The starting design was a 64-residue helical minibinder, modelled against the UPF0102 protein DBY35_02865 from Bacteroidales.

Target sequence: MAQHNDLGQWGEKVAREYLITRGYTIIEQDTRKGFYELDIIAIKGNRIIFVEVKTRSAGSFDPLEAITPQKINRICAAANSFVIQYQFPHEVQFDIIAIIGSPETGYKIEHIPDAFVPPLRSYR

Starting binder: SAMRDLRIFIHAEAAKYMAQNGLTGKIPEFLKNLSDDEVRALADAYEAGEFDDLVDELFARQQQ

Folding the sequences together gives this model.
């Protein structure tokens, strides 16, 4: 369990640096981890972007295979709660960043903007 | 609306400034607490080249 956390933490750091160099403003959750389903939260232009980071040591990346529908639902629910709690007026966007490799081997980054959308809401 | 569009612009500019100054964890609460009048004041300050100073002032005011 603890071994898995090191590669994921490295991947998230790489993704944050990637976004910063491309003009994204990273927002951090300072006090509580109530939104821990959300990996990276960023603002750029009129968008608030929720970025899911997937890190694998080897192989190819297929973003549609990397995220289950259940995970998408949890991410979208958490993002909606964040936007409501902090009253963000921005248009919401969901991205995936895939990192394949490790600090030891080198890595490649794939950024898939608009990778998924929230499910259509019904009248409830 | 014009206020919504103005707020989006001001939020992005304030977030950028705050992140550059190591305040990324404070951005959501700061932006939530901006009134429409404060957003208009920030817009005026932006045109006057005084935006950063007013963000600092409003942030300090919220920390009281």

All structures and effects on binding described here were computed, and none has been tested by experiment.

Two binder helices made the interface. On helix 1, Arg4, Arg7, Ile8 and His11 gathered around the target loop carrying Pro89 and His90, with Arg4 hydrogen-bonded to the Pro89 backbone. On helix 2, Thr24 made a main-chain hydrogen bond with target Glu28, while the binder's Ile27, Pro28 and Leu31 covered a hydrophobic patch formed by the target's Ile27, Phe82, Tyr86 and Phe88. Binder Lys32 lay against target Tyr86 and bonded to the backbone of Gln85.

## Mutant 1: Ala19His and Lys32Ile

Ala19His with Lys32Ile amounted to a large predicted setback from the starting design. Ala19 had only grazed target Thr25 and Ile26, whereas Lys32 had made a hydrogen bond that an isoleucine side chain cannot. The mutant had no reliable pose, and the effects of the two changes could not be separated.

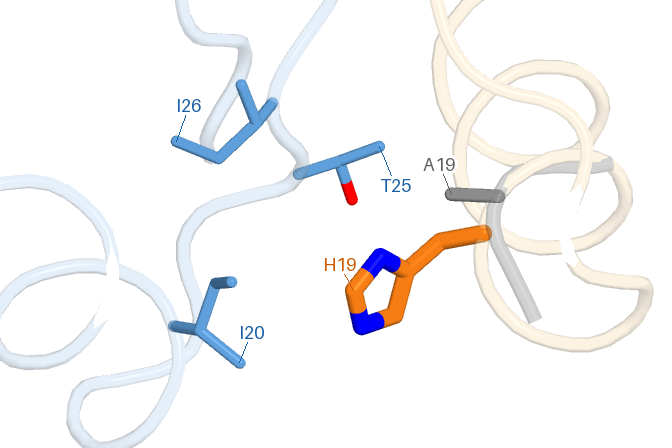
Ala19His laid onto the earlier pose, with the old side chain gray, the new one orange, and target Ile20, Thr25 and Ile26 blue. The close-ups each come from a single predicted structure, whose polar contacts are dashed; the text follows the consensus of the predictions, so the two can differ.

## Mutant 2: Lys32Val

The Lys32Val mutant's predicted affinity fell sharply, and it could not be placed with confidence. A short, branched valine probably could not replace lysine's reach along target Tyr86 to the Gln85 backbone.

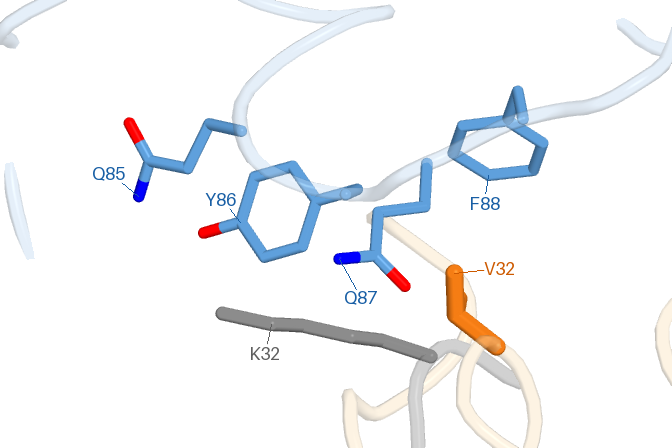
Lys32Val laid onto the earlier pose, beside target Gln85, Tyr86, Gln87 and Phe88.

## Mutant 3: Gly25Tyr and Leu31Ile

Carrying Gly25Tyr and Leu31Ile, the binder was predicted to bind less readily. The tyrosine rested on target Glu28, which glycine had scarcely reached, and Ile31 still met target Phe88. Elsewhere, binder Ile8 gained a backbone hydrogen bond to target His90, but His11 came away from that histidine and Pro28 from Phe88. Those losses may have outweighed the gains.

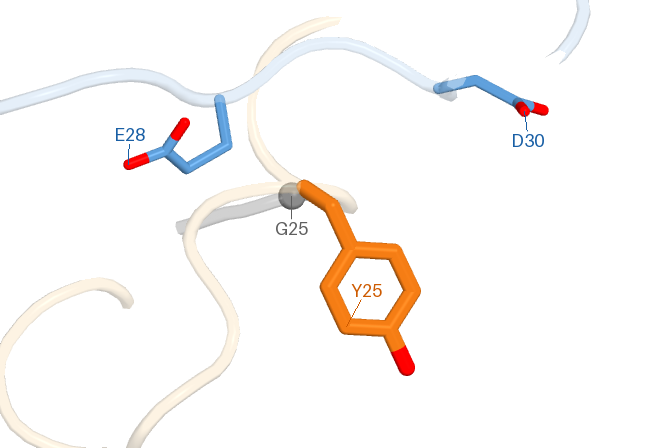
Gly25Tyr beside target Glu28 and Asp30.

## Mutant 4: Glu29Lys

As a result of Glu29Lys, modelled affinity dropped steeply, and no dependable pose remained. Glu29 had only brushed target Tyr86, so its contacts did not explain the loss. The added positive charge was a possible cause.

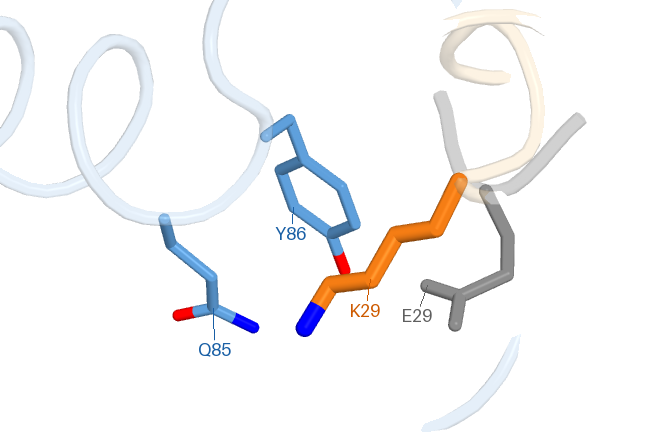
Glu29Lys superposed on the earlier pose, near target Gln85 and Tyr86.

## Mutant 5: Ile27Met

The computed verdict on Ile27Met in the binder was that binding worsened. The isoleucine had sat against the target's own Ile27, but methionine met target Tyr86 instead, in a different pose. A compact, branched side chain may have located helix 2 better than a flexible one.

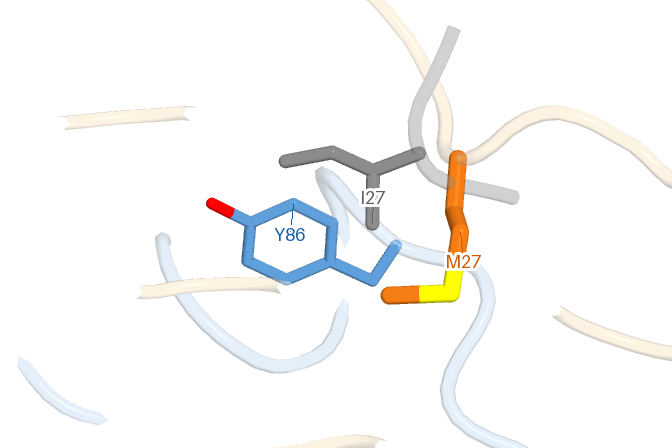
Ile27Met beside target Tyr86, with the old binder laid onto the new pose.

## Mutant 6: Ala15Asn and Thr24Tyr

Set against the current lead, still the starting design, Ala15Asn with Thr24Tyr was far inferior in predicted binding. Ala15 had lightly touched target Thr25 and Ile43, and Thr24 had lain backbone to backbone with target Glu28. Either larger side chain might have crowded its site, but without a trustworthy pose this remained a guess.

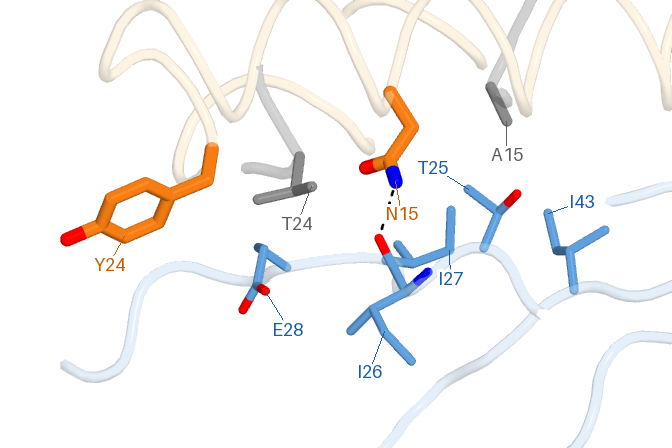
Ala15Asn and Thr24Tyr with target Thr25, Ile26, Ile27, Glu28 and Ile43.

## Mutant 7: Lys32Ser

Lys32Ser was a severe predicted setback and left the binder's placement uncertain. A small polar residue had thus fared as badly as valine, suggesting that lysine's length mattered for spanning target Tyr86 and reaching Gln85.

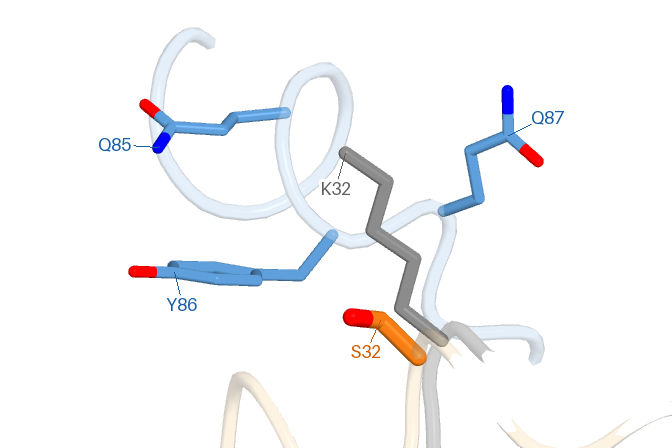
Lys32Ser near target Gln85, Tyr86 and Gln87.

## Mutant 8: Ile8Asp and His11Ser

With Ile8Asp and His11Ser, computed affinity decreased greatly. Both original residues had pressed against target Pro89 and His90, and Ile8 against Asn46 as well. A carboxylate and a small hydroxyl presumably offered that loop too little nonpolar surface, although no convincing pose emerged to show it.

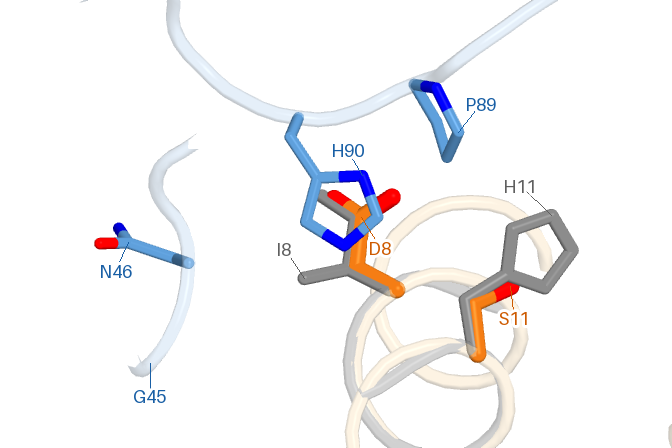
Ile8Asp and His11Ser laid onto the earlier pose, with target Gly45, Asn46, Pro89 and His90.

## Mutant 9: Ala12Asn and Lys16Glu

Given Ala12Asn and Lys16Glu, the binder was expected to bind far more readily. Ala12 had hardly reached the target, but the asparagine hydrogen-bonded to both the Gly45 backbone and His90, bridging two target loops. Position 16 only skimmed target Thr25 before and after, and binder Ile8 lost its contact with target Asn46. The new bonds offered a plausible explanation, though neither change was tested alone. Both were carried forward in what became the current lead.

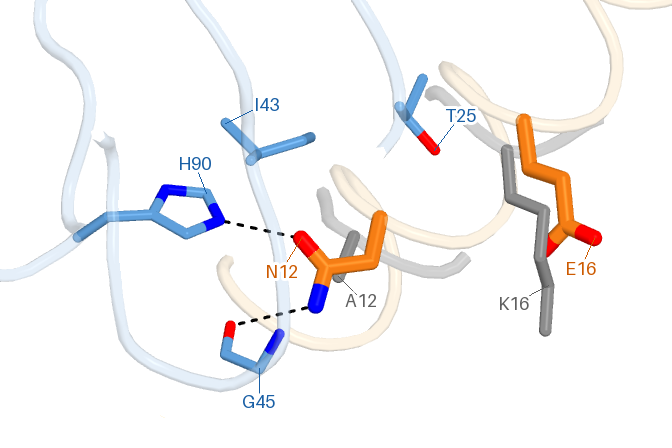
Ala12Asn and Lys16Glu with target Thr25, Ile43, Gly45 and His90.

## Mutant 10: His11Phe

As a result of His11Phe, predicted affinity increased. Phenylalanine kept histidine's contacts with target Pro89 and His90 and added Phe88. The larger, nonpolar ring probably suited this edge of the hydrophobic patch better, and the change joined the current lead.

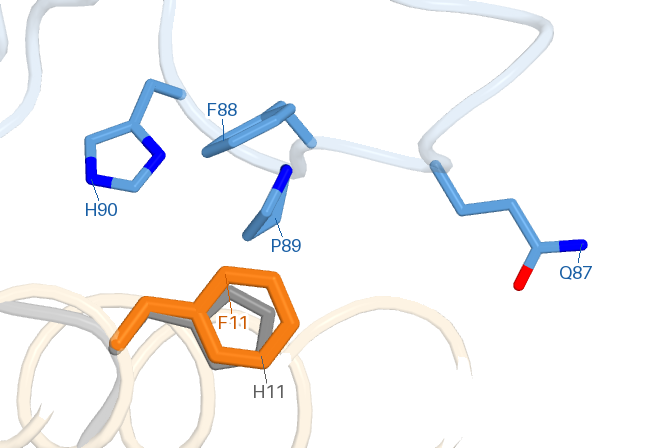
His11Phe against target Gln87, Phe88, Pro89 and His90.

## Mutant 11: Ala15Leu

The verdict on Ala15Leu was much worse modelled binding. Leucine settled against target Ile27 and Ile43, where alanine had made only glancing contact with Thr25 and Ile43, so the contacts alone did not explain it. Together with the earlier mutant containing Ala15Asn, this suggested that helix 1 needed a small residue here to sit close.

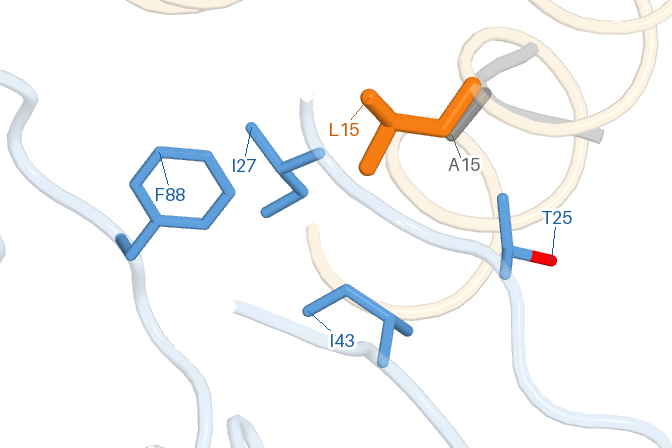
Ala15Leu among target Thr25, Ile27, Ile43 and Phe88.

## Mutant 12: Pro28Val

Compared with the current lead, Pro28Val was about indistinguishable in predicted binding and was not kept. Valine retained proline's contacts with target Ile27 and Tyr86 and exchanged Phe82 for Phe88, apparently an even trade within one hydrophobic patch.

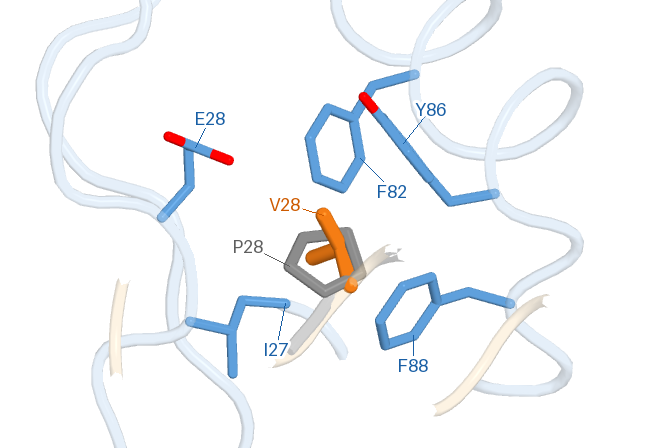
Pro28Val with target Ile27, Glu28, Phe82, Tyr86 and Phe88.

## Mutant 13: Arg7Pro

Arg7Pro came out as a predicted setback. In the current lead, Arg7 only brushed target Pro89, and its replacement made no consistent contact. Binder Arg4 lost its bond to the Pro89 backbone and Phe11 left target Phe88, although Lys32 recovered the bond to target Gln85, which the lead by then lacked. Proline has no amide hydrogen and probably distorted helix 1.

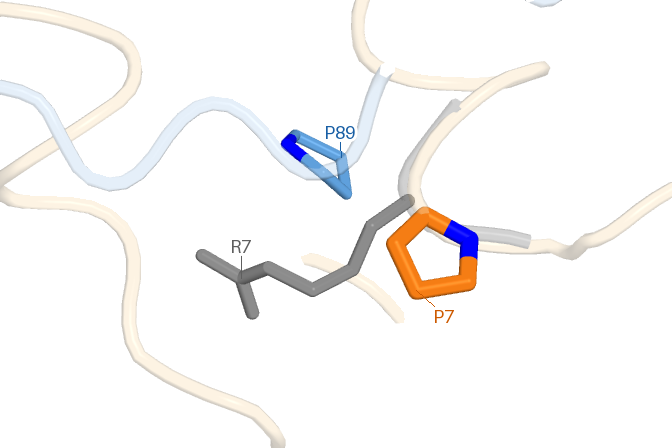
Arg7Pro near target Pro89.

## Mutant 14: Glu29Met

The Glu29Met mutant's computed affinity was roughly maintained, and the current lead stood. Methionine touched target Tyr86 as faintly as glutamate had, while binder Lys32 gained packing and a backbone bond at target Gln85 without evident benefit. A negative charge at position 29 therefore seemed dispensable, although lysine had been costly in the starting design.

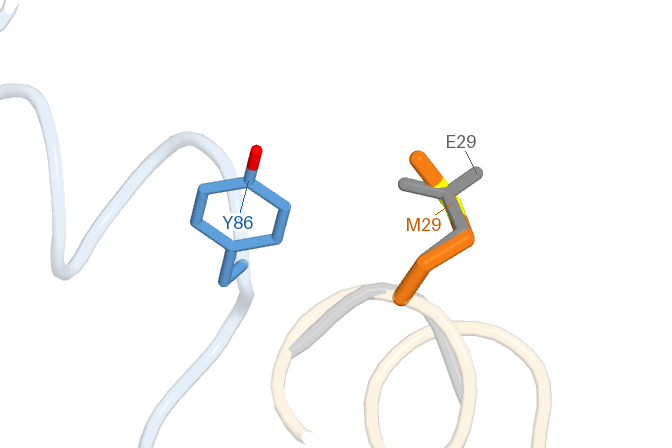
Glu29Met beside target Tyr86.

## Mutant 15: Phe11Trp and Asn12Asp

With Phe11Trp and Asn12Asp, the binder was predicted to bind far less readily. Tryptophan covered the same target residues as phenylalanine, while aspartate kept the bond to target His90 but lost the one to the Gly45 backbone. Unlike asparagine, a charged aspartate cannot donate a hydrogen bond, which might explain the result, though tryptophan's bulk could also have contributed. New contacts from binder Pro28 to target Phe88 and from Lys32 to target Gln85 did not compensate.

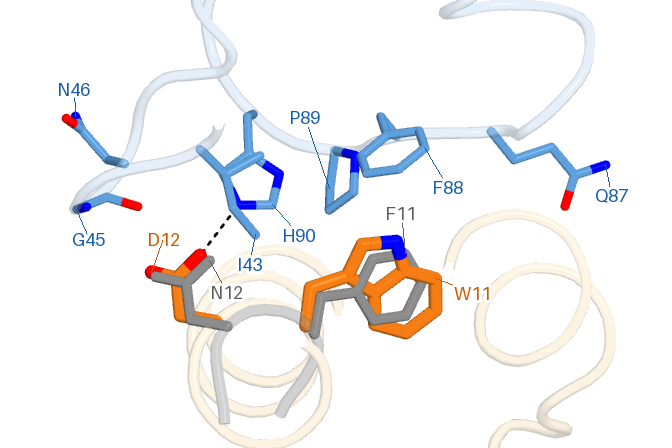
Phe11Trp and Asn12Asp with target residues including Gly45, Phe88, Pro89 and His90.

## Mutant 16: Pro28Thr

After Pro28Thr, modelled affinity more or less held, and proline stayed in the current lead. Threonine remained against target Phe82 and Tyr86 but gave up target Ile27. As with valine, a side chain of similar size seemed sufficient.

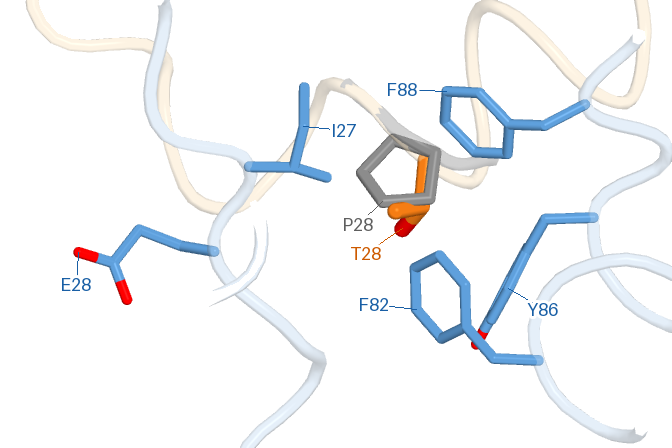
Pro28Thr with target Ile27, Glu28, Phe82, Tyr86 and Phe88.

## Mutant 17: Arg7Asn

For Arg7Asn, the verdict was essentially steady predicted binding, and the change was not adopted. Asparagine made fuller contact with target Pro89 than arginine had, to no clear advantage. This supported the idea that Arg7Pro had suffered from proline's backbone more than from losing arginine.

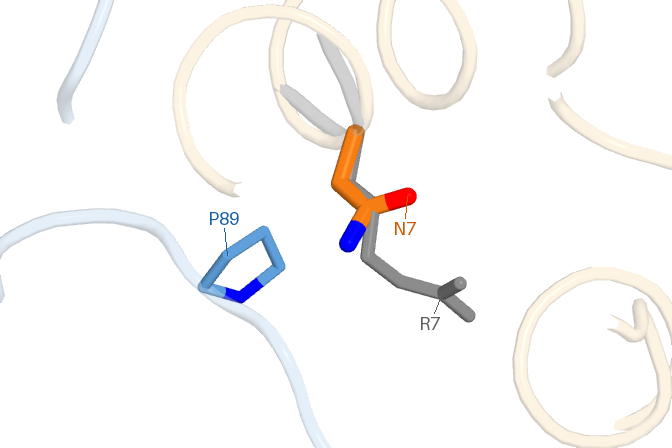
Arg7Asn beside target Pro89.

## Mutant 18: Ile8Arg and Lys32Glu

Set against the current lead, Ile8Arg with Lys32Glu was far inferior in computed binding. Arg8 kept isoleucine's contacts with target Pro89 and His90, added Asn46 and bonded to the Pro89 backbone, while binder Arg4 lost its own bond there. Glu32 still lay on target Tyr86, with the charge reversed. Competition between the arginines or the charge reversal could have been responsible.

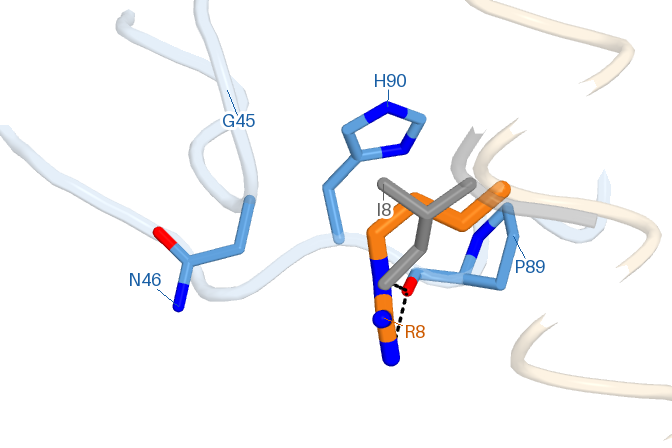
Ile8Arg with target Gly45, Asn46, Pro89 and His90.

## The final design

The best design overall was mutant 10, carrying Ala12Asn, Lys16Glu and His11Phe. It had a confidently modelled interface and was predicted to bind far better than the starting design.

Final binder: SAMRDLRIFIFNEAAEYMAQNGLTGKIPEFLKNLSDDEVRALADAYEAGEFDDLVDELFARQQQ

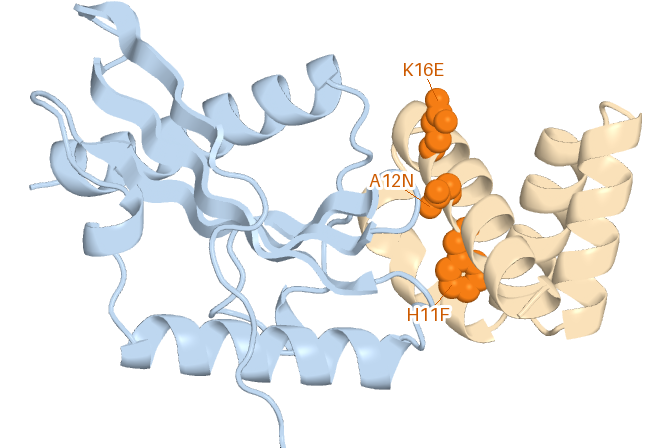
The whole final complex, with the target pale blue, the binder pale orange, and the side chains changed by His11Phe, Ala12Asn and Lys16Glu as orange spheres.

## What the target wants

On binder helix 1, the predictions favored nonpolar cover for the target's Phe88, Pro89 and His90 loop, supplied by Ile8 and Phe11. Hydrogen bonds flanked that cover, from Arg4 to the target's Pro89 backbone and from the neutral amide of Asn12 to its Gly45 and His90, though Asn12 was only ever tested alongside Glu16. On helix 2, they favored keeping Thr24 against target Glu28, isoleucine at binder position 27, a compact residue at 28 and Leu31 over the hydrophobic patch, and the long Lys32 side chain across target Tyr86.

The binder tolerated asparagine at 7, valine or threonine at 28, and methionine at 29. The predictions argued against proline at 7, a larger residue at 15, methionine at 27, lysine at 29 and short side chains at 32. Less certainly, because the changes came in pairs, they also disfavored charged residues at 8 and 12.